Designing a minibinder against a PemK-like protein

A lysine on a helix near the target's C-terminus stands out at this site: in the starting model it makes hydrogen bonds with the binder while also lying against its nonpolar side chains. The target is a PemK-like protein from Pseudomonadota, and the binder is a 90-residue minibinder.

Target sequence: MVDVPSNGSVISYPYLWAWQRDKGETEGRKERPVCMVLAIAKGSQTNLILLAISGTPPRSDQTALEIPQLECRRAGIRDWKDAWITVSEFNHDVAETSFHYDPNMEVLGSFSKGFLSKIAAAFKPYLATLSAKISRID

Starting binder: DDDDDDDDDEDFSIVLVSEAGGKYKLTVITFGGNLPAKLEEYDFKNKKEVMKYYEKKQKESQKKMEKNIKKDDKKLKKYDKKEKKKKKKQ

Computed backbone of the complex, before any changes:
Amino acid sequence: MVDVPSNGSVISYPYLWAWQRDKGETEGRKERPVCMVLAIAKGSQTNLILLAISGTPPRSDQTALEIPQLECRRAGIRDWKDAWITVSEFNHDVAETSFHYDPNMEVLGSFSKGFLSKIAAAFKPYLATLSAKISRID
Amino acid sequence: DDDDDDDDDEDFSIVLVSEAGGKYKLTVITFGGNLPAKLEEYDFKNKKEVMKYYEKKQKESQKKMEKNIKKDDKKLKKYDKKEKKKKKKQ
Repeated sequence: MVDVPSNGSVISYPYLWAWQRDKGETEGRKERPVCMVLAIAKGSQTNLILLAISGTPPRSDQTALEIPQLECRRAGIRDWKDAWITVSEFNHDVAETSFHYDPNMEVLGSFSKGFLSKIAAAFKPYLATLSAKISRID
Repeated sequence: DDDDDDDDDEDFSIVLVSEAGGKYKLTVITFGGNLPAKLEEYDFKNKKEVMKYYEKKQKESQKKMEKNIKKDDKKLKKYDKKEKKKKKKQ
């Protein structure tokens, strides 16, 4: 059983954007802060739902929430002037078998349950949307 | 003494309906503390029944989320006010 941090934890992860996947890329270009919004235990596997955090405004085909400054401090990105969490796409990974998730990595911080509630409300329709899912399981 | 209300925030859920092969499934994913989220799945034979249960669960979760958001908004306003004072003093 692999230990994972709590839901809403922010970690460094080589996130793969939908536009990168659409170009045929399979590796994230760089590590960036991501929110592990959900860690779901199913059998012997822990499924991770990871949302990208960016210092730039969302593209026209993306939906994102601006992150309040207090939440940036809680998440360990307090030096960022502006930050957004993208809710219209996500990476899906499995903690036990991933080449991208490091179970020994340091957690940068975590969002409050209140902000996580805002994220969950905005993210919900995309969790059921197949085109929003970017699988990191090879 | 000044922040004793921090951990009565409500656990909340994401509630989803899906359909495959003539079956309807309700999935309830509950965010619970520091543990992995709890996943529950319920099968239904027809759309009317699954949507009835969905609307009940969604309404319950919405109330919990709104409660959490309201508390958070108060904290955000307090923080922003303190930061404005700090910047003025510099």

That lysine is Lys124. The site also takes in the rest of its helix, the strand from Val37 to Lys42, an N-terminal loop and a short helix around Leu70. All structures and binding outcomes here are computed estimates, and none has been measured. Each variant is made from the best design so far, which I call the template.

1. The edit is phenylalanine 12 to glutamine, in the binder's first strand, where the ring rests against target Lys113, Leu116, Ser117 and Ala120. For this variant, predicted affinity is lower than the template's. Gln12 trades that packing for a hydrogen bond to Ser117, while binder Asp11 loses its salt bridge to Lys113 and binder Asn68 its bond to Ser117. An amide probably suits this largely nonpolar patch poorly.

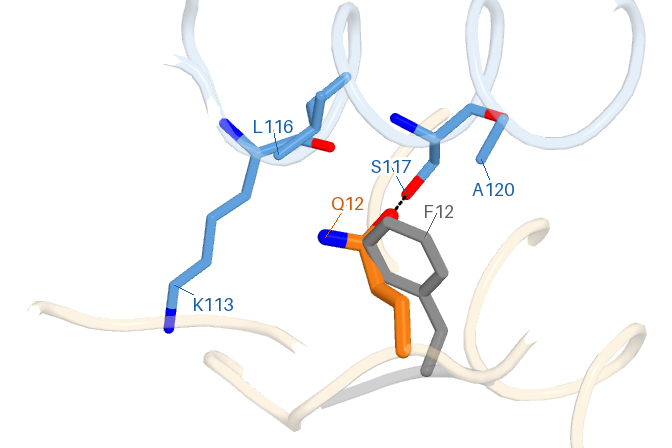
Binder phenylalanine 12 (gray) to glutamine (orange), with target Lys113, Leu116, Ser117 and Ala120 in blue. The close-ups each come from a single predicted structure, whose polar contacts are dashed; the discussion ignores those that don't recur across predictions.

2. Isoleucine 69 to glutamine changes a residue on the binder's helix that lies against target Ser117 and Lys118. The edit leaves predicted affinity diminished versus the template. The glutamine keeps only the Lys118 contact, and new packing by binder Leu35 and Pro36 does not compensate. The branched hydrocarbon likely fits between the two helices better than a polar side chain.

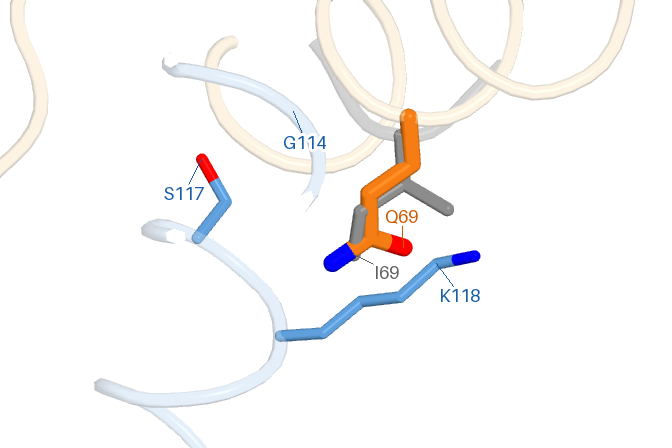
Isoleucine 69 to glutamine, with target Gly114, Ser117 and Lys118.

3. Further along the helix, leucine 76 to valine alters a side chain touching target Pro68 and Leu70. With valine on the binder, modelled binding is up against the template. Val76 stays on Pro68, and binder Tyr79 gains a contact with target Arg73. The shorter side chain may let this end of the helix settle more comfortably. This variant becomes the template.

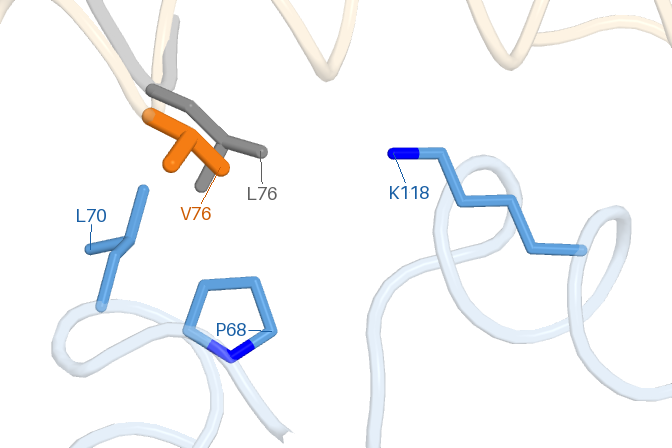
Leucine 76 to valine, with target Pro68, Leu70 and Lys118.

4. Valine 15 to leucine falls in the first strand, where the valine's backbone hydrogen-bonds to target Lys124. Computed affinity for the target is lower than the template's. The bond disappears, binder Ile14 loses touch with target Leu127, and binder Leu16 comes off Lys124. Beta-branched residues favor strands, so valine may hold this segment in the shape its neighbors need.

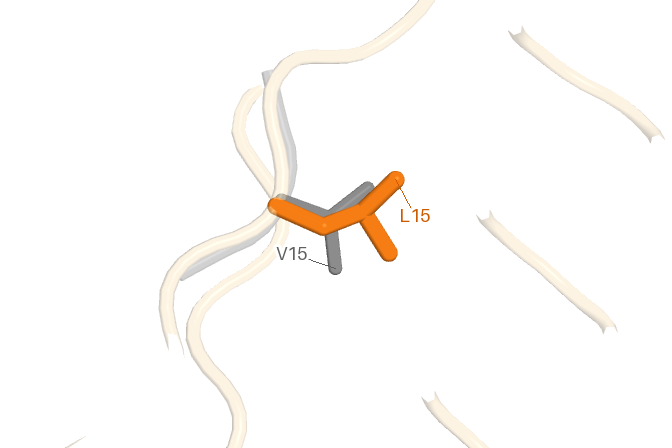
Valine 15 to leucine, with no target residue near enough to draw.

5. Aspartate 72 to glutamine edits a helix residue that hydrogen-bonds to target Ser112, touches Gly114 and sits near Glu71. Predicted affinity is improved over the template. Gln72 keeps the first two contacts and now hydrogen-bonds to Glu71, while binder Asp9 gains a backbone hydrogen bond to target Lys113. The likely benefit is that a neutral amide turns repulsion between two acids into an attraction. The edit joins Val76 in the template.

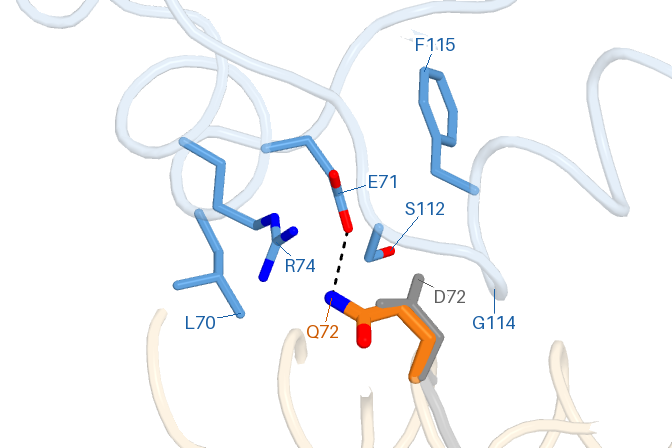
Aspartate 72 to glutamine, with target residues including Glu71, Ser112 and Gly114.

6. Isoleucine 14 to leucine moves the branch point of a first-strand side chain that meets target Ala120, Lys124 and Leu127. Modelled binding is flat against the template. Leu14 holds Ala120 and Lys124 but misses Leu127, and binder Ile29 loses contact with target Ile40. The remaining nonpolar packing seems sufficient, and the template keeps isoleucine.

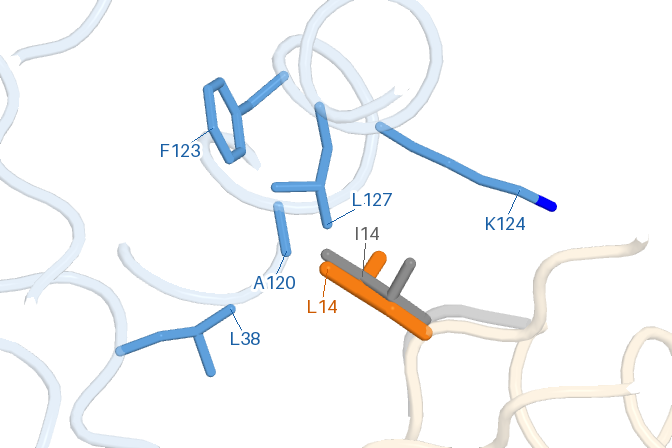
Isoleucine 14 to leucine, with target Leu38, Ala120, Phe123, Lys124 and Leu127.

7. Glutamate 10 to tryptophan lies in the binder's acidic N-terminal loop, where the glutamate only grazes target Lys113. This variant's predicted affinity is lower than the template's. Trp10 leans on Lys113, but binder Asp9 loses its contacts with that lysine, and binder Asp6 its salt bridge to target Arg74. Replacing a charge with a bulky ring here may disturb the loop more than the new contact repays.

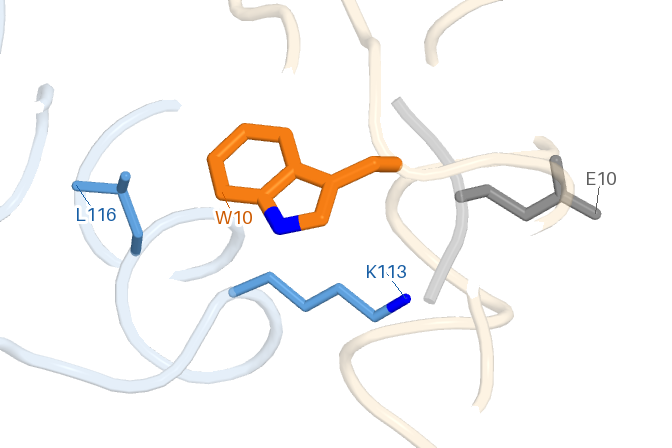
Glutamate 10 to tryptophan, with target Lys113 and Leu116.

8. Proline 36 to leucine changes the loop before the binder's third strand, where the proline touches target Ala41. Predicted affinity is retained from the template. Leu36 contacts target Ala39 instead, which looks like an even exchange of small nonpolar contacts. The edit is not carried forward.

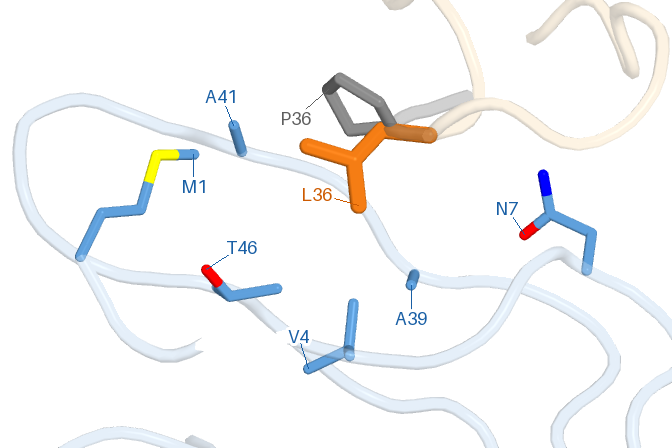
Proline 36 to leucine, with target residues including Val4, Asn7, Ala39 and Ala41.

9. Glutamate 10 to aspartate shortens the loop residue that skims target Lys113. With aspartate on the binder, computed binding is level with the template. Asp10 is just as marginal a contact and carries the same charge, so the length of the acid appears unimportant. Glutamate stays.

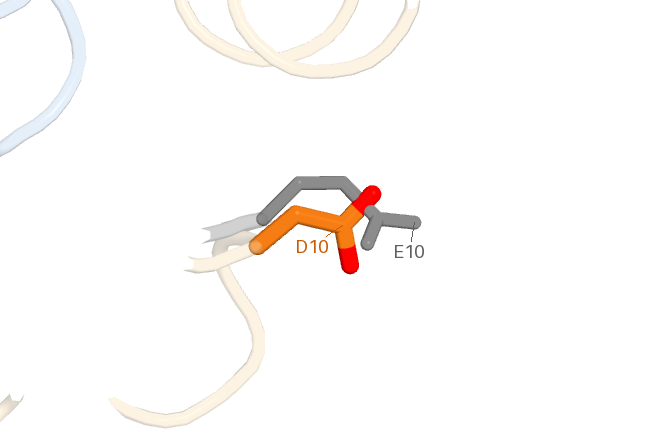
Glutamate 10 to aspartate, with no target residue close enough to show.

10. Asparagine 34 to aspartate adds a charge at a binder loop position with no lasting target contact. Expected affinity is similar to the template's. Asp34 just brushes target Asn7 and is probably too peripheral to matter. Binder Asp9 loses its backbone bond to target Lys113 at no evident cost, and the template is unchanged.

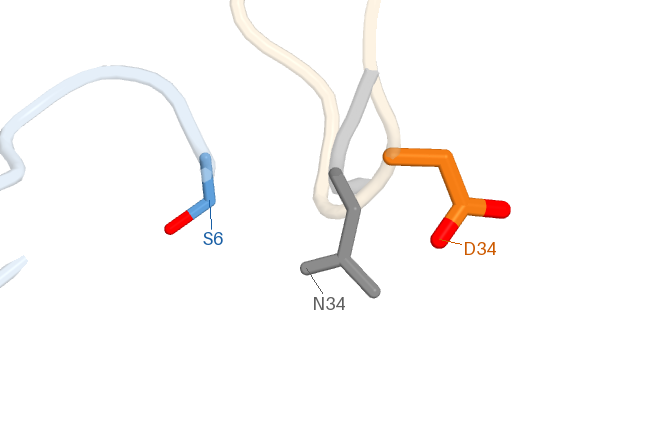
Asparagine 34 to aspartate, with target Ser6.

11. Tyrosine 54 to arginine replaces a helix residue that hydrogen-bonds to target Lys124. Predicted affinity is diminished versus the template. Arg54 finds no stable partner on the target. A tyrosine hydroxyl can accept a hydrogen bond from lysine, whereas arginine's positive group cannot, so the lost bond and perhaps charge repulsion are plausible causes.

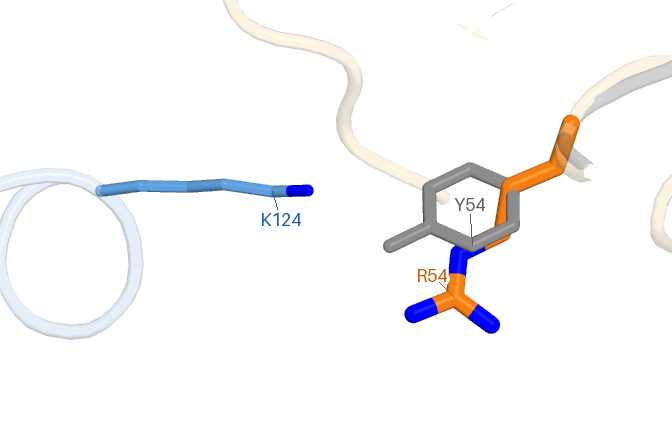
Tyrosine 54 to arginine, with target Lys124.

12. Aspartate 9 to tryptophan edits a loop residue that meets target Lys113 through packing and a backbone hydrogen bond. Modelled binding is flat versus the template. Trp9 spreads across Lys113 and Gly114, while the backbone bond and the salt bridge from binder Asp6 to target Arg74 are lost. Added packing may roughly offset those polar contacts. Aspartate stays.

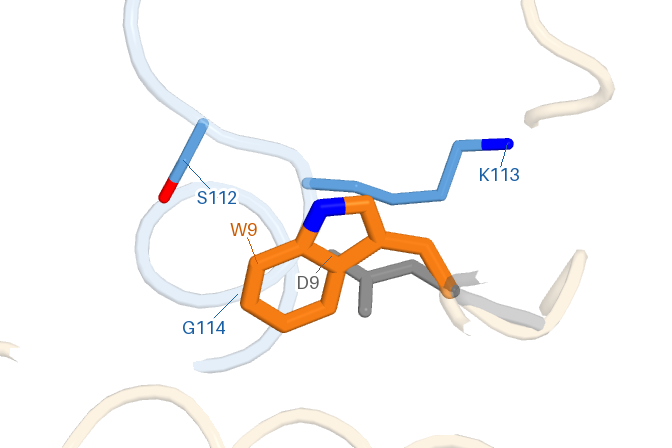
Aspartate 9 to tryptophan, with target Ser112, Lys113 and Gly114.

13. Phenylalanine 12 to tyrosine adds a hydroxyl to the ring, which in the current template sits on target Leu116, Ser117 and Ala120. This variant's computed affinity is lower than the template's. Tyr12 still touches Ser117 and Ala120, but swaps packing against Leu116 for a hydrogen bond to its backbone. Taking the hydroxyl out of water may cost more than that bond returns.

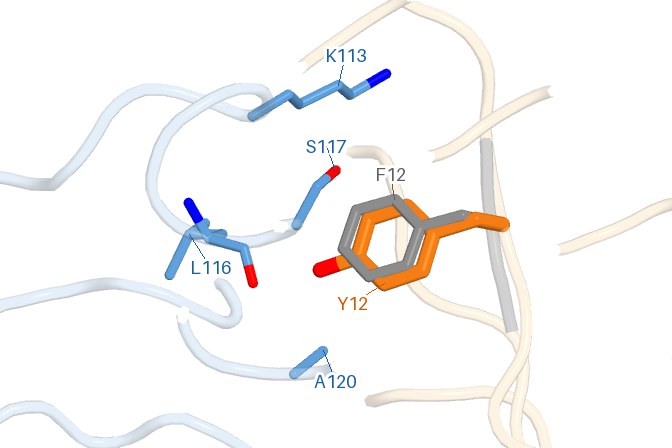
Phenylalanine 12 to tyrosine, with target Lys113, Leu116, Ser117 and Ala120.

14. Asparagine 68 to glycine removes a helix side chain that hydrogen-bonds to target Ser117. The edit leaves expected affinity diminished relative to the template. Gly68 has only a faint contact with target Gly114. Both the missing bond and glycine's tendency to loosen helices could contribute, and this variant cannot separate them.

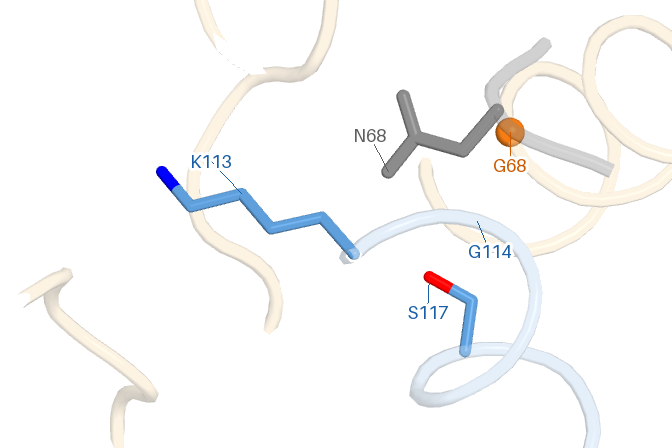
Asparagine 68 to glycine, with target Lys113, Gly114 and Ser117.

15. Phenylalanine 12 to histidine puts a smaller ring where the phenyl group covers target Leu116, Ser117 and Ala120. With histidine on the binder, predicted binding is down against the template. His12 touches and hydrogen-bonds to Ser117 but leaves the other two. As with glutamine and tyrosine, a polar group seems unwelcome here even when it finds a partner.

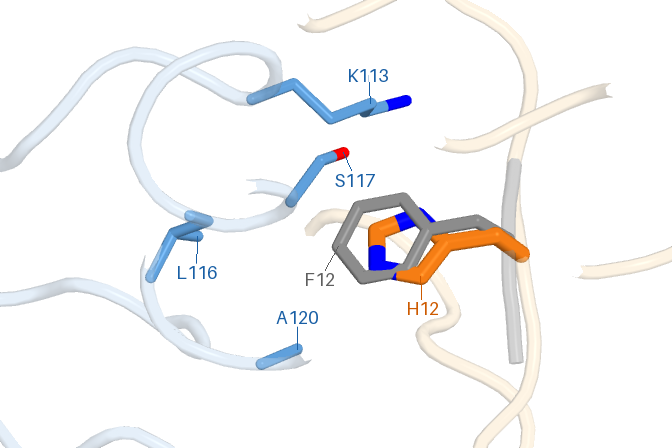
Phenylalanine 12 to histidine, with target Lys113, Leu116, Ser117 and Ala120.

16. Leucine 35 to methionine changes a binder loop residue lying along target Val4, Pro5 and Ser6. Modelled affinity is similar to the template's. Met35 gives up that packing and makes a backbone hydrogen bond to target Asn7, suggesting that the two loops can meet in more than one way. Leucine is kept.

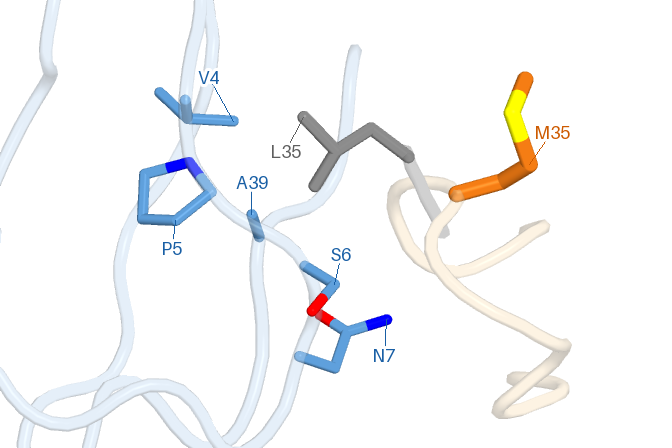
Leucine 35 to methionine, with target Val4, Pro5, Ser6, Asn7 and Ala39.

17. Phenylalanine 12 to valine substitutes a small branched side chain for the ring on target Leu116, Ser117 and Ala120. Predicted affinity is retained from the template. Val12 hardly reaches the patch, while the binder's acidic tail gains contacts, including a salt bridge from its Asp1 to target Arg73. Those may compensate, but the series suggests that staying nonpolar matters more here than filling the space. The template keeps phenylalanine.

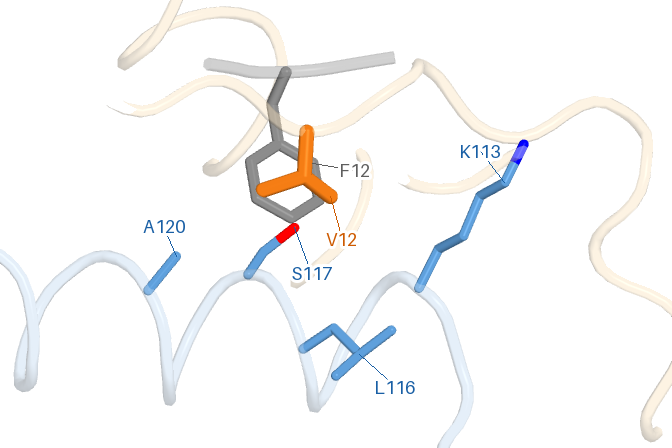
Phenylalanine 12 to valine, with target Lys113, Leu116, Ser117 and Ala120.

18. Leucine 35 to tyrosine brings an aromatic ring to the loop position that touches target Val4, Pro5 and Ser6. Computed binding is flat against the template. Tyr35 makes no consistent target contact, which implies that the leucine's packing contributes little. The edit is not adopted.

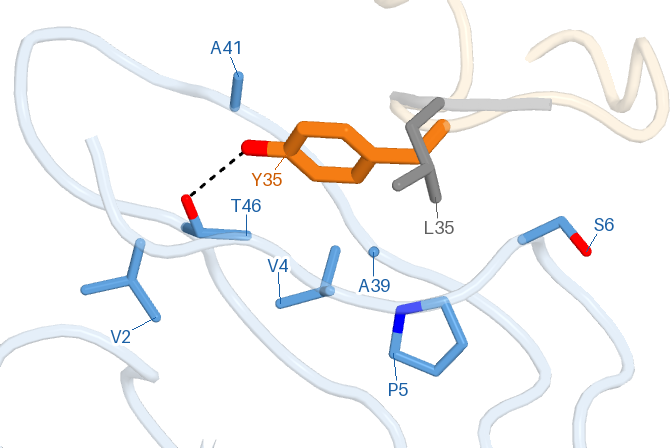
Leucine 35 to tyrosine, with target residues including Val4, Pro5 and Ser6.

19. Isoleucine 69 to asparagine returns to the helix position against target Ser117 and Lys118. For this variant, predicted affinity is lower than the template's. Binder Asn69 keeps Lys118 and loses Ser117, just as glutamine does. Two amides of different lengths behaving alike point to a preference for nonpolar bulk.

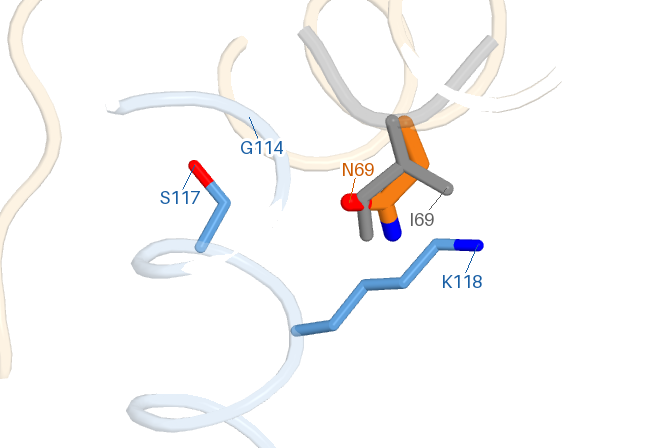
Isoleucine 69 to asparagine, with target Gly114, Ser117 and Lys118.

The best design overall is variant 5, which carries leucine 76 to valine and aspartate 72 to glutamine. Its predicted binding is far better than the starting design's, and its interface is modelled with confidence.

Final binder: DDDDDDDDDEDFSIVLVSEAGGKYKLTVITFGGNLPAKLEEYDFKNKKEVMKYYEKKQKESQKKMEKNIKKQDKKVKKYDKKEKKKKKKQ

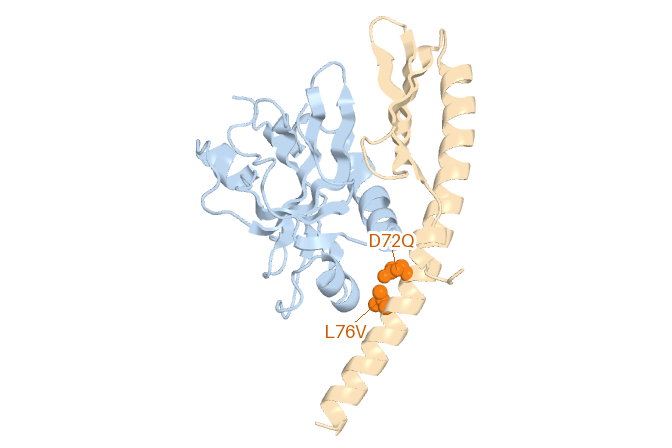
The final complex, with the target pale blue, the binder pale orange and the changed side chains, Val76 and Gln72, as orange spheres.

So what does this target want? The predictions favor a nonpolar face against the target helix from Leu116 to Leu127. Binder position 12 takes phenylalanine or valine, position 14 takes isoleucine or leucine, and position 69 prefers isoleucine to either amide. Avoid polar replacements at 12 and 69, and keep valine at 15, where it appears to support the backbone bond to target Lys124.

Around that face, the models favor neutral hydrogen-bonding side chains: binder Tyr54 for target Lys124, binder Asn68 for target Ser117, and binder Gln72 for target Glu71 and Ser112. Avoid glycine at 68, and avoid facing a target charge with a like one, as aspartate at 72 or arginine at 54 would. Beside target Pro68, valine is favored over leucine at 76.

Binder Ile29, Phe31, Leu39 and the Ala37 backbone engage the target strand in the final model, though no variant tests them. Loop positions 9, 34, 35 and 36 tolerate the edits tried with no predicted gain, while position 10 favors either acid over tryptophan.